# Nanobody mutants against a bacterial HTH hxlR-type protein

The nanobody covers a surface of a bacterial HTH hxlR-type domain-containing protein that is assembled from separate stretches of the chain: a loop and the helix it leads into, the end of another helix with the loop that follows, and one face of a helix near the C-terminus.

Target sequence: MCRDEIVAGYRQWRERTGNNPHCPVRDVLDRMGDKWTTLIVITLAERPHRFSEIHRAVPDISRRMLTQTLRHLERDGMVLRQVFPTMPPSVEYRLTHLGESLLRPLAELIAWADGNHERIMAARVAYDAGSG

Starting nanobody: EVQLVESGGGLVQPGGSLTLSCAASGFAFSLYRMAWYRQAPGKKRELVAGIGVTGVTYYMDSVKGRFTISRDNAKNSVYLQMNSLRAEDTAVYYCAAINLHASNPSYWGQGTLVTVSS

Predicted starting complex, target first:
């Protein structure tokens, strides 16, 4: 059962790491919880993109937030910023092997969210009304 | 420039049918959930139907079995087939786009009027 696997995995992690403040599960979940990280990763999964192409695909992100998100992904080794020797130089962003490895768990999470959206919204309405 | 352009509204008799269309441009359509909302005069805008990025659909209770939402990612379009129309379905219908992680739409169309009257 998935619950038992998660509990067992948590116990094994604790035994292996002690009180390590840099929990890899928390790090990934914090990053995936960033609204823009997931969208940028999915955008780059189709092909490499220039900055302006990413912004065009997800226009509701500000340029500042797009810059910050890409730098963060690059720092974590999930995105590669590639400079081509053209005139003027052209820059593309792409997923690394590490970045691509995130796509399967993301796809499963998206499918779960997609299939449960109506249920979640109904629960929120019921909670906010104070009755069922 | 993001655009959602609705069409297909009009006057129809009770029990009749209409198909609404929404043509989208200016964003990566396949990454966005799409929805139809409606607003009757003097009432709040309400969610009618939605379709997720994987194609899962959802409907408000009063339209289940009568309305069908669908999307065509190749044409960047979303549709609402409305059957067995009733007077209470009279409203301006809006196409909306919601990114994967948002609860509220990022983009709205201008709306198309549907009038159901005898």
């Amino acid at each position: 059962m998935c619950r038992d696997e998660i509990v067992a995995g948590y116990r094994q992690w604790r035994e292996r790491t002690g009180n390590n403040p840099h929990c890899p599960v928390r790090d990934v979940l914090d990053r995936m919880g960033d609204k823009w990280t997931t969208l940028i990763v999915i955008t780059l999964a189709e092909r490499p993109h220039r900055f302006s192409e990413i912004h065009r695909a997800v226009p509701d992100i500000s340029r500042r937030m797009l810059t910050q998100t890409l730098r963060h992904l690059e720092r974590d080794g999930m995105v590669l910023r590639q400079v081509f020797p053209t005139m003027p130089p052209s820059v593309e962003y792409r997923l690394t092997h590490l970045g691509e490895s995130l796509l399967r768990p993301l796809a499963e999470l998206i499918a779960w969210a997609d299939g449960n959206h109506e249920r979640i919204m109904a629960a929120r309405v019921a909670y906010d009304a104070g009755s069922g | 420039e993001v655009q959602l352009v609705e069409s297909g509204g009009g006057l129809v008799q009770p029990g009749g049918s209409l198909t609404l269309s929404c043509a989208a441009s200016g964003f990566a359509f396949s990454l966005y959930r799409m929805a139809w909302y409606r607003q009757a005069p003097g009432k709040k805008r309400e969610l009618v139907a939605g379709i997720g990025v994987t194609g899962v659909t959802y409907y408000m209770d009063s339209v289940k079995g009568r309305f069908t939402i669908s999307r065509d990612n190749a044409k960047n379009s979303v549709y609402l087939q409305m059957n067995s129309l009733r007077a209470e379905d009279t409203a301006v219908y809006y196409c909306a786009a919601i990114n994967l992680h948002a609860s509220n739409p990022s983009y709205w169309g201008q709306g198309t009027l549907v009038t159901v009257s005898s």

These stretches span target residues M32 to T43, R56 to D60 and I110 to E118. Numbering is sequential along each chain and follows no antibody scheme. All structures and binding effects described here are computed, not measured. Each mutant is made from, and compared with, the best design so far, called the baseline.

## H101W

With H101W in CDR3, predicted binding is about the same. The histidine rests against target K35 and T38 and hydrogen-bonds to T38, whereas tryptophan keeps only the K35 contact. The histidine's hold on T38 therefore seems to be worth little, or else the larger ring makes up for its loss. The baseline keeps H101.

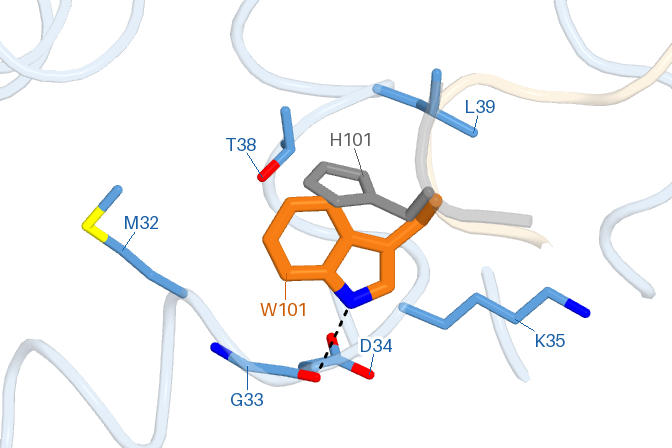
H101W beside target K35, T38 and L39, with the old side chain in gray, the new one in orange and target residues in blue. The close-ups each come from a single predicted structure, whose polar contacts are dashed; the discussion ignores those that don't recur across predictions.

## A28T

The modelled interaction gets weaker with A28T in CDR1. Alanine lies against target A57, and their backbones share a hydrogen bond. Threonine adds a branched, polar side chain at this close approach, but the mutant cannot be placed reliably on the target, so the contacts do not reveal the cause. Alanine stays.

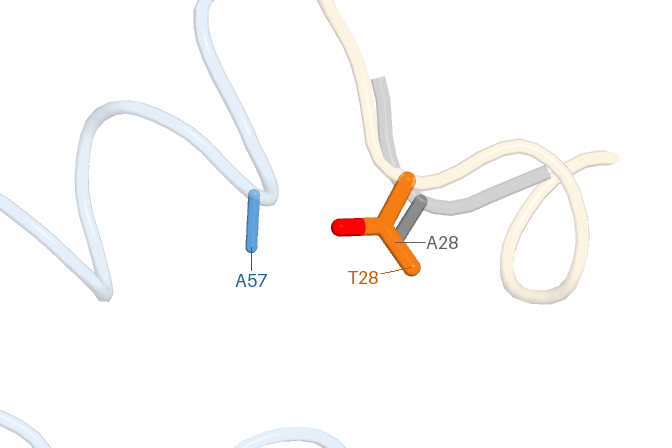
A28T next to target A57.

## N99Q

Predicted binding is weaker when CDR3 carries N99Q. Asparagine touches target L39 while hydrogen-bonding to target D60, linking a helix and a loop of the site. Glutamine yields no dependable bound structure. It offers the same amide one methylene farther out, which suggests that reach matters here as well as chemistry. The mutation is dropped.

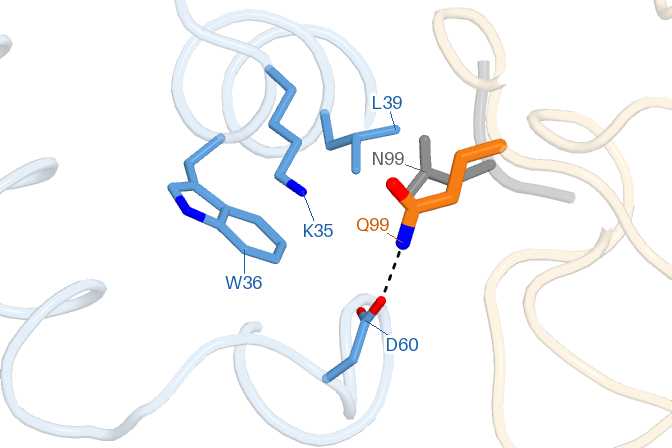
N99Q among target K35, W36, L39 and D60.

## S106G

S106G, later in CDR3, leaves the modelled interaction essentially unchanged. Serine contacts target D60 and hydrogen-bonds to it, while glycine makes no lasting contact with the target. The hydrogen bond from binder H101 to target T38 also disappears. Neither bond appears essential in this setting, but the mutant offers no advantage and S106 remains.

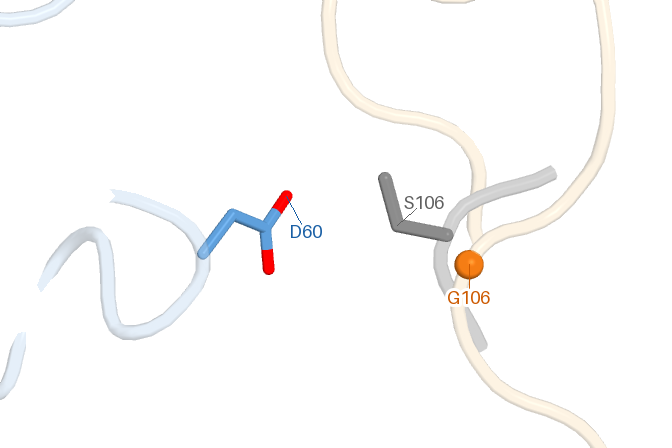
S106G next to target D60.

## L100Y

With L100Y in CDR3, the modelled interaction gets weaker. Leucine sits against target L39 and I110, a hydrophobic patch formed between helices. The tyrosine mutant has no well-defined placement, plausibly because a longer, rigid ring with a polar tip fits this patch less well than an aliphatic side chain. Leucine is retained.

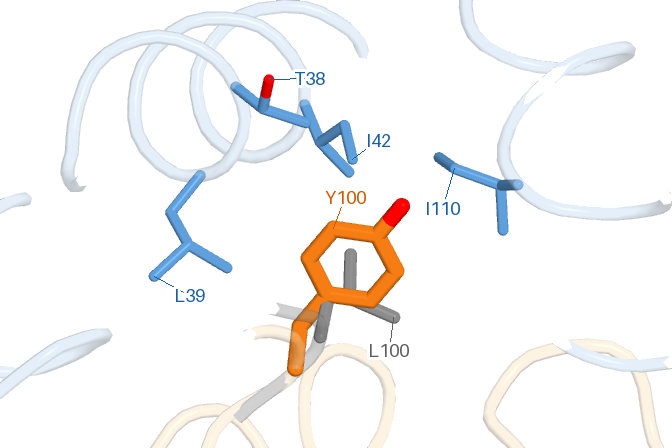
L100Y among target T38, L39, I42 and I110.

## V56L

V56L in CDR2 makes predicted binding weaker. Valine lies against target D114 and G115 on the helix near the C-terminus, and with leucine no reliable complex emerges. Both side chains are hydrophobic, so the likelier difficulty is leucine's extra length or different shape so near the helix. The baseline is unchanged.

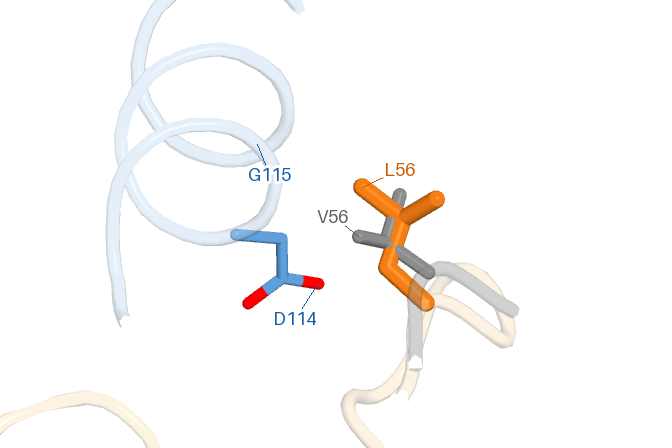
V56L beside target D114 and G115.

## H101E

Predicted binding is stronger with H101E in CDR3. Like histidine, glutamate touches and hydrogen-bonds to target T38. It gives up the contact with target K35 and adds hydrogen bonds to the backbone of target W36 and T38.

Here a target loop turns into a helix. The first turn of a helix exposes backbone NH groups and carries a partial positive charge, a natural setting for a carboxylate. This would explain why glutamate helps where tryptophan makes no difference. H101E joins the baseline.

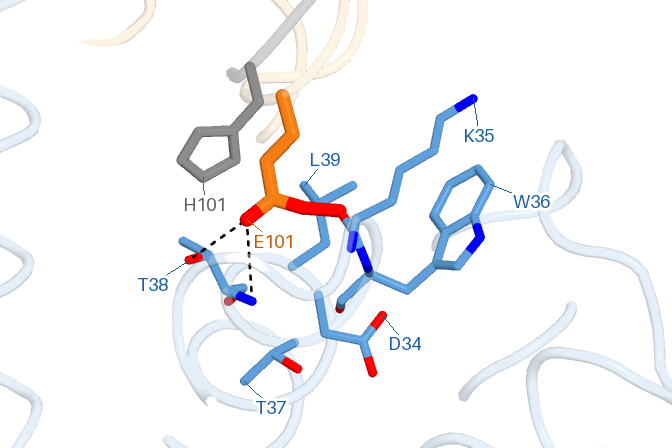
H101E beside the target segment from D34 to L39.

## G26A

The modelled interaction gets much weaker with G26A in CDR1. Glycine only grazes target R56 and P59, and the alanine mutant has no trustworthy bound position. Such faint contacts do not account for so large an effect. Glycine may permit a backbone conformation that CDR1 needs and alanine disfavors. G26 is kept.

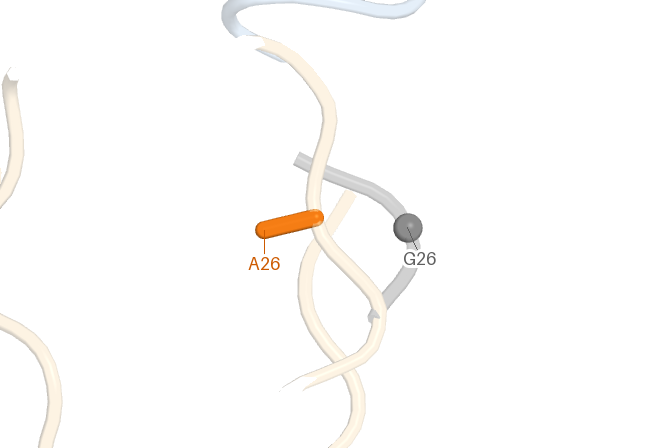
G26A, with the mutant laid onto the pose of the earlier design.

## A28T on the H101E baseline

When A28T is made in CDR1 with E101 present, predicted binding stays about level. Threonine reproduces alanine's contact with target A57 and the hydrogen bond between their backbones, which requires no particular side chain. The contrast with the earlier A28T mutant may mean that a better anchored CDR3 makes the change easier to tolerate. Threonine helps in neither setting and is not adopted.

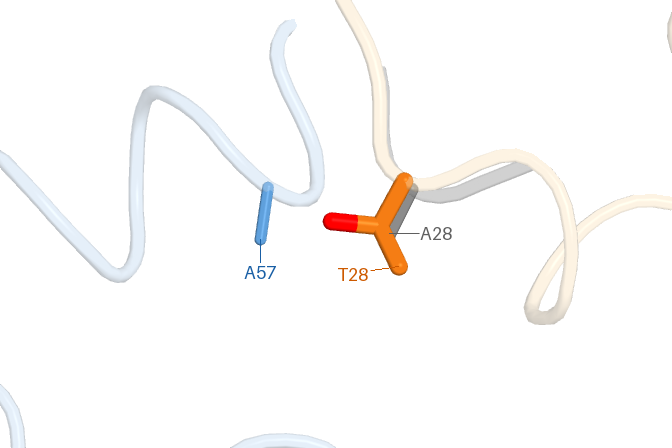
A28T on the H101E baseline, next to target A57.

## Y107F

Y107F, at the end of CDR3, makes the modelled interaction stronger. Tyrosine leans on target D60 and hydrogen-bonds to its backbone. Phenylalanine lacks the hydroxyl and loses that bond, but lies against both P59 and D60 of the target. Aromatic rings pair well with proline, and removing the hydroxyl may free this ring to settle more closely onto the loop. F107 is carried forward with E101.

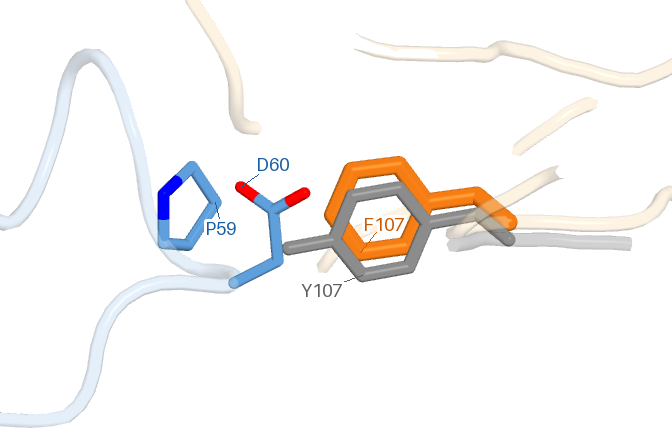
Y107F beside target P59 and D60.

## Y59F

Predicted binding hardly moves with Y59F in CDR2. Tyrosine and phenylalanine alike make only glancing contact with target E118. The chemical change is the same as at binder position 107, but this ring is peripheral, so its hydroxyl probably has little bearing on the interface. The baseline keeps Y59.

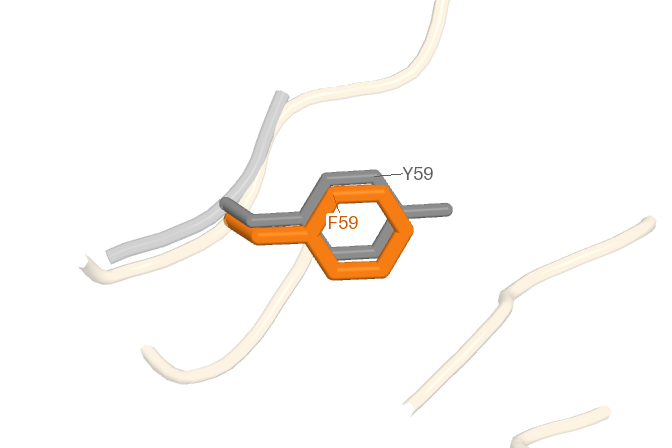
The old and new side chains of Y59F.

## Y58H

With Y58H in CDR2, the modelled interaction is about as strong as before. In the current baseline, tyrosine lies against target H117 and E118 and hydrogen-bonds to H117. The smaller histidine merely brushes E118. Since the loss carries no evident cost, these contacts at the edge of the site seem to contribute little. Y58 stays.

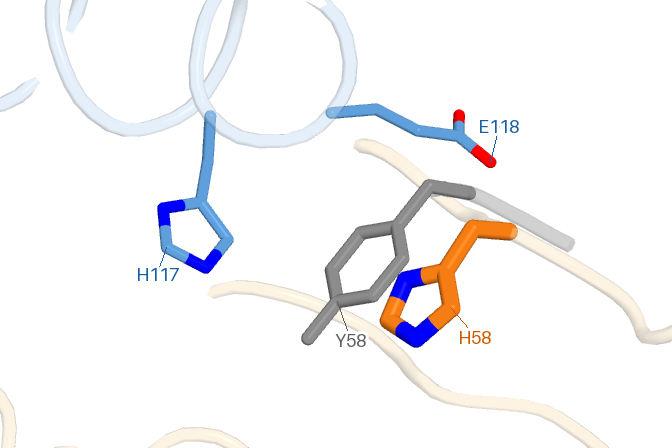
Y58H near target H117 and E118.

## L100E

Predicted binding is far weaker with L100E in CDR3. Leucine's contacts with target L39 and I110 give way to a complex too uncertain to interpret. Burying a carboxylate against these hydrocarbon side chains would be costly, and nearby target D114 could repel it. Together with L100Y, this points to a need for a moderately sized nonpolar residue, even though glutamate suits the very next position. The mutant is set aside.

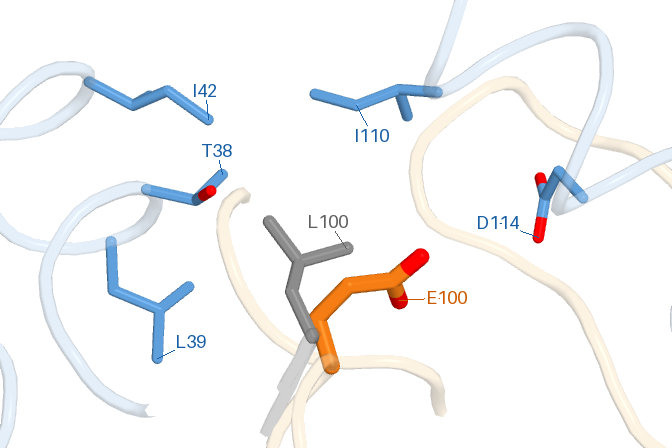
L100E among target T38, L39, I42, I110 and D114.

## Y58R

Y58R in CDR2 brings no appreciable change in predicted binding. Arginine only skims target H117 and E118, without tyrosine's close contacts or its hydrogen bond to H117. The backbone hydrogen bond from binder V53 to target D114 is also lost, as is the salt bridge from binder K64 to target E118. Despite its charge, arginine forms no replacement salt bridge, and the contacts leave the even outcome unexplained. Tyrosine is retained.

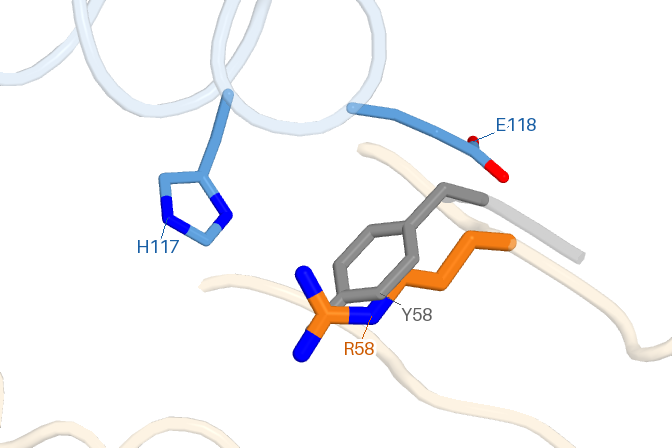
Y58R near target H117 and E118.

## G52I

With G52I in CDR2, the modelled interaction gets much weaker. Glycine has only marginal contact with target D114, and the isoleucine mutant finds no convincing position on the target. A bulky, branched side chain may crowd the helix or distort the loop that presents binder V53 and T54, both of which hydrogen-bond to D114. Glycine remains.

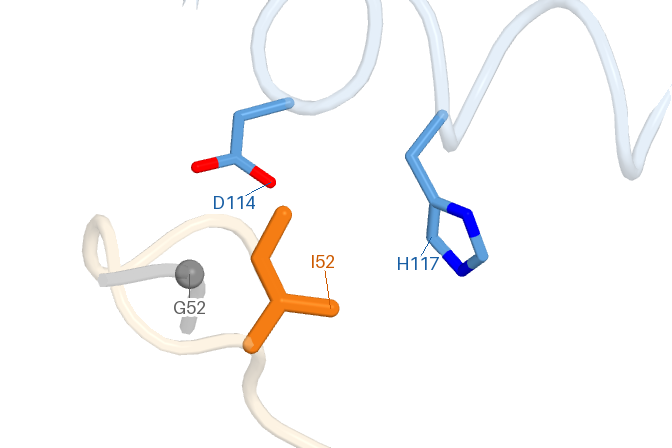
G52I near target D114 and H117.

## S106M

S106M in CDR3 gives weaker predicted binding. Methionine still touches target D60 but lacks serine's hydrogen bond to it. That loss is unlikely to be the whole reason, because glycine also lacks the bond and is tolerated, albeit on an earlier baseline. More probably, a long nonpolar side chain is a poor neighbor for the charged aspartate. The baseline keeps serine.

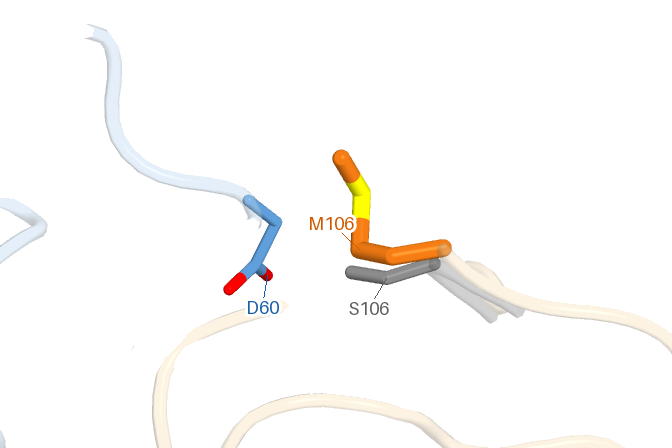
S106M next to target D60.

## V56G

The modelled interaction gets stronger with V56G in CDR2. Valine's contacts with target D114 and G115 shrink to a light touch on D114. Elsewhere, binder T54 gains contact with target A111 and binder Y32 with target V58, while binder Y58 no longer rests on target H117 and binder E101 loses its hydrogen bond to the target T38 side chain.

Removing bulk may let CDR2 settle differently against the helix and shift the wider interface, a reading consistent with the weaker prediction for the larger leucine. G56 enters the baseline.

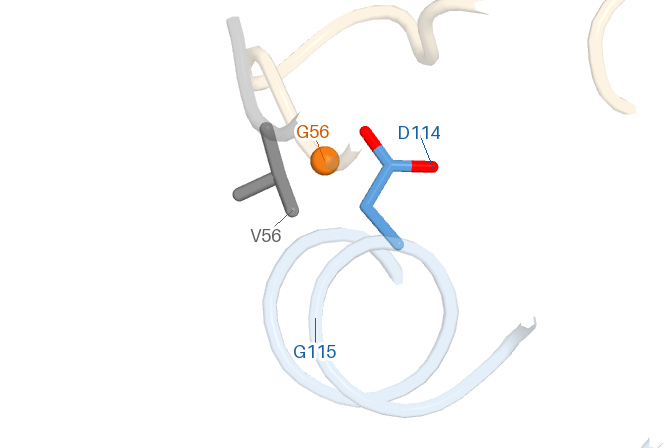
V56G beside target D114 and G115.

## The resulting design

The best design of the series combines V56G, H101E and Y107F. Its predicted binding is much stronger than that of the starting nanobody, although confidence in the modelled interface is only moderate.

Final nanobody: EVQLVESGGGLVQPGGSLTLSCAASGFAFSLYRMAWYRQAPGKKRELVAGIGVTGGTYYMDSVKGRFTISRDNAKNSVYLQMNSLRAEDTAVYYCAAINLEASNPSFWGQGTLVTVSS

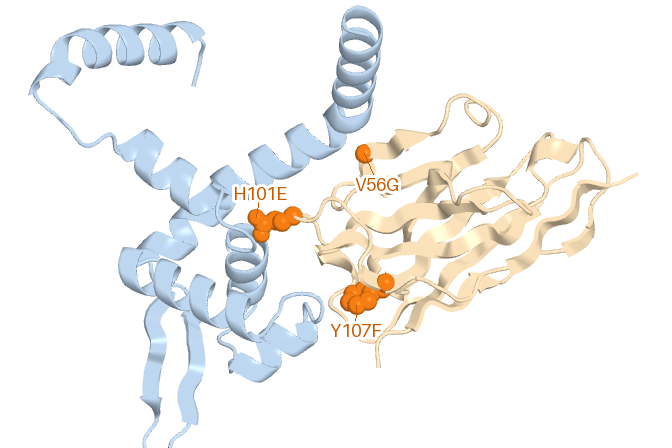
The whole final complex, with the target in pale blue, the binder in pale orange and the changes V56G, H101E and Y107F as orange spheres.

## What this target wants from a binder

At the helix that follows target W36, the predictions favor a hydrophobic residue and an acidic one side by side in CDR3. Binder L100 lies against target T38 and L39 in the final complex, and neither tyrosine nor glutamate substitutes for it. Binder E101 hydrogen-bonds to the target backbone from W36 through L39, apparently capping the helix.

At the target loop around P59 and D60, they favor short polar side chains together with aromatic rings. Binder Y32, N99 and S106 hydrogen-bond to target D60, while binder V2, F27 and F107 gather around target P59. Phenylalanine is preferred to tyrosine at binder position 107, asparagine to glutamine at 99, and a small residue at 106. Alanine suffices at 28, where the backbone pairs with that of target A57.

Against the helix near the target's C-terminus, they favor a compact CDR2, with glycine at binder positions 52 and 56 flanking the hydrogen bonds from V53 and T54 to target D114. Binder positions 58 and 59 tolerate the mutations tried without benefiting from them.

The predictions argue against added bulk at binder positions 26, 52, 56 and 106, a longer amide at 99, and a negative charge or large polar ring at 100. Fit appears to matter more than preserving every hydrogen bond, since the mutations at 107 and 56 both sacrifice hydrogen bonding and still strengthen predicted binding.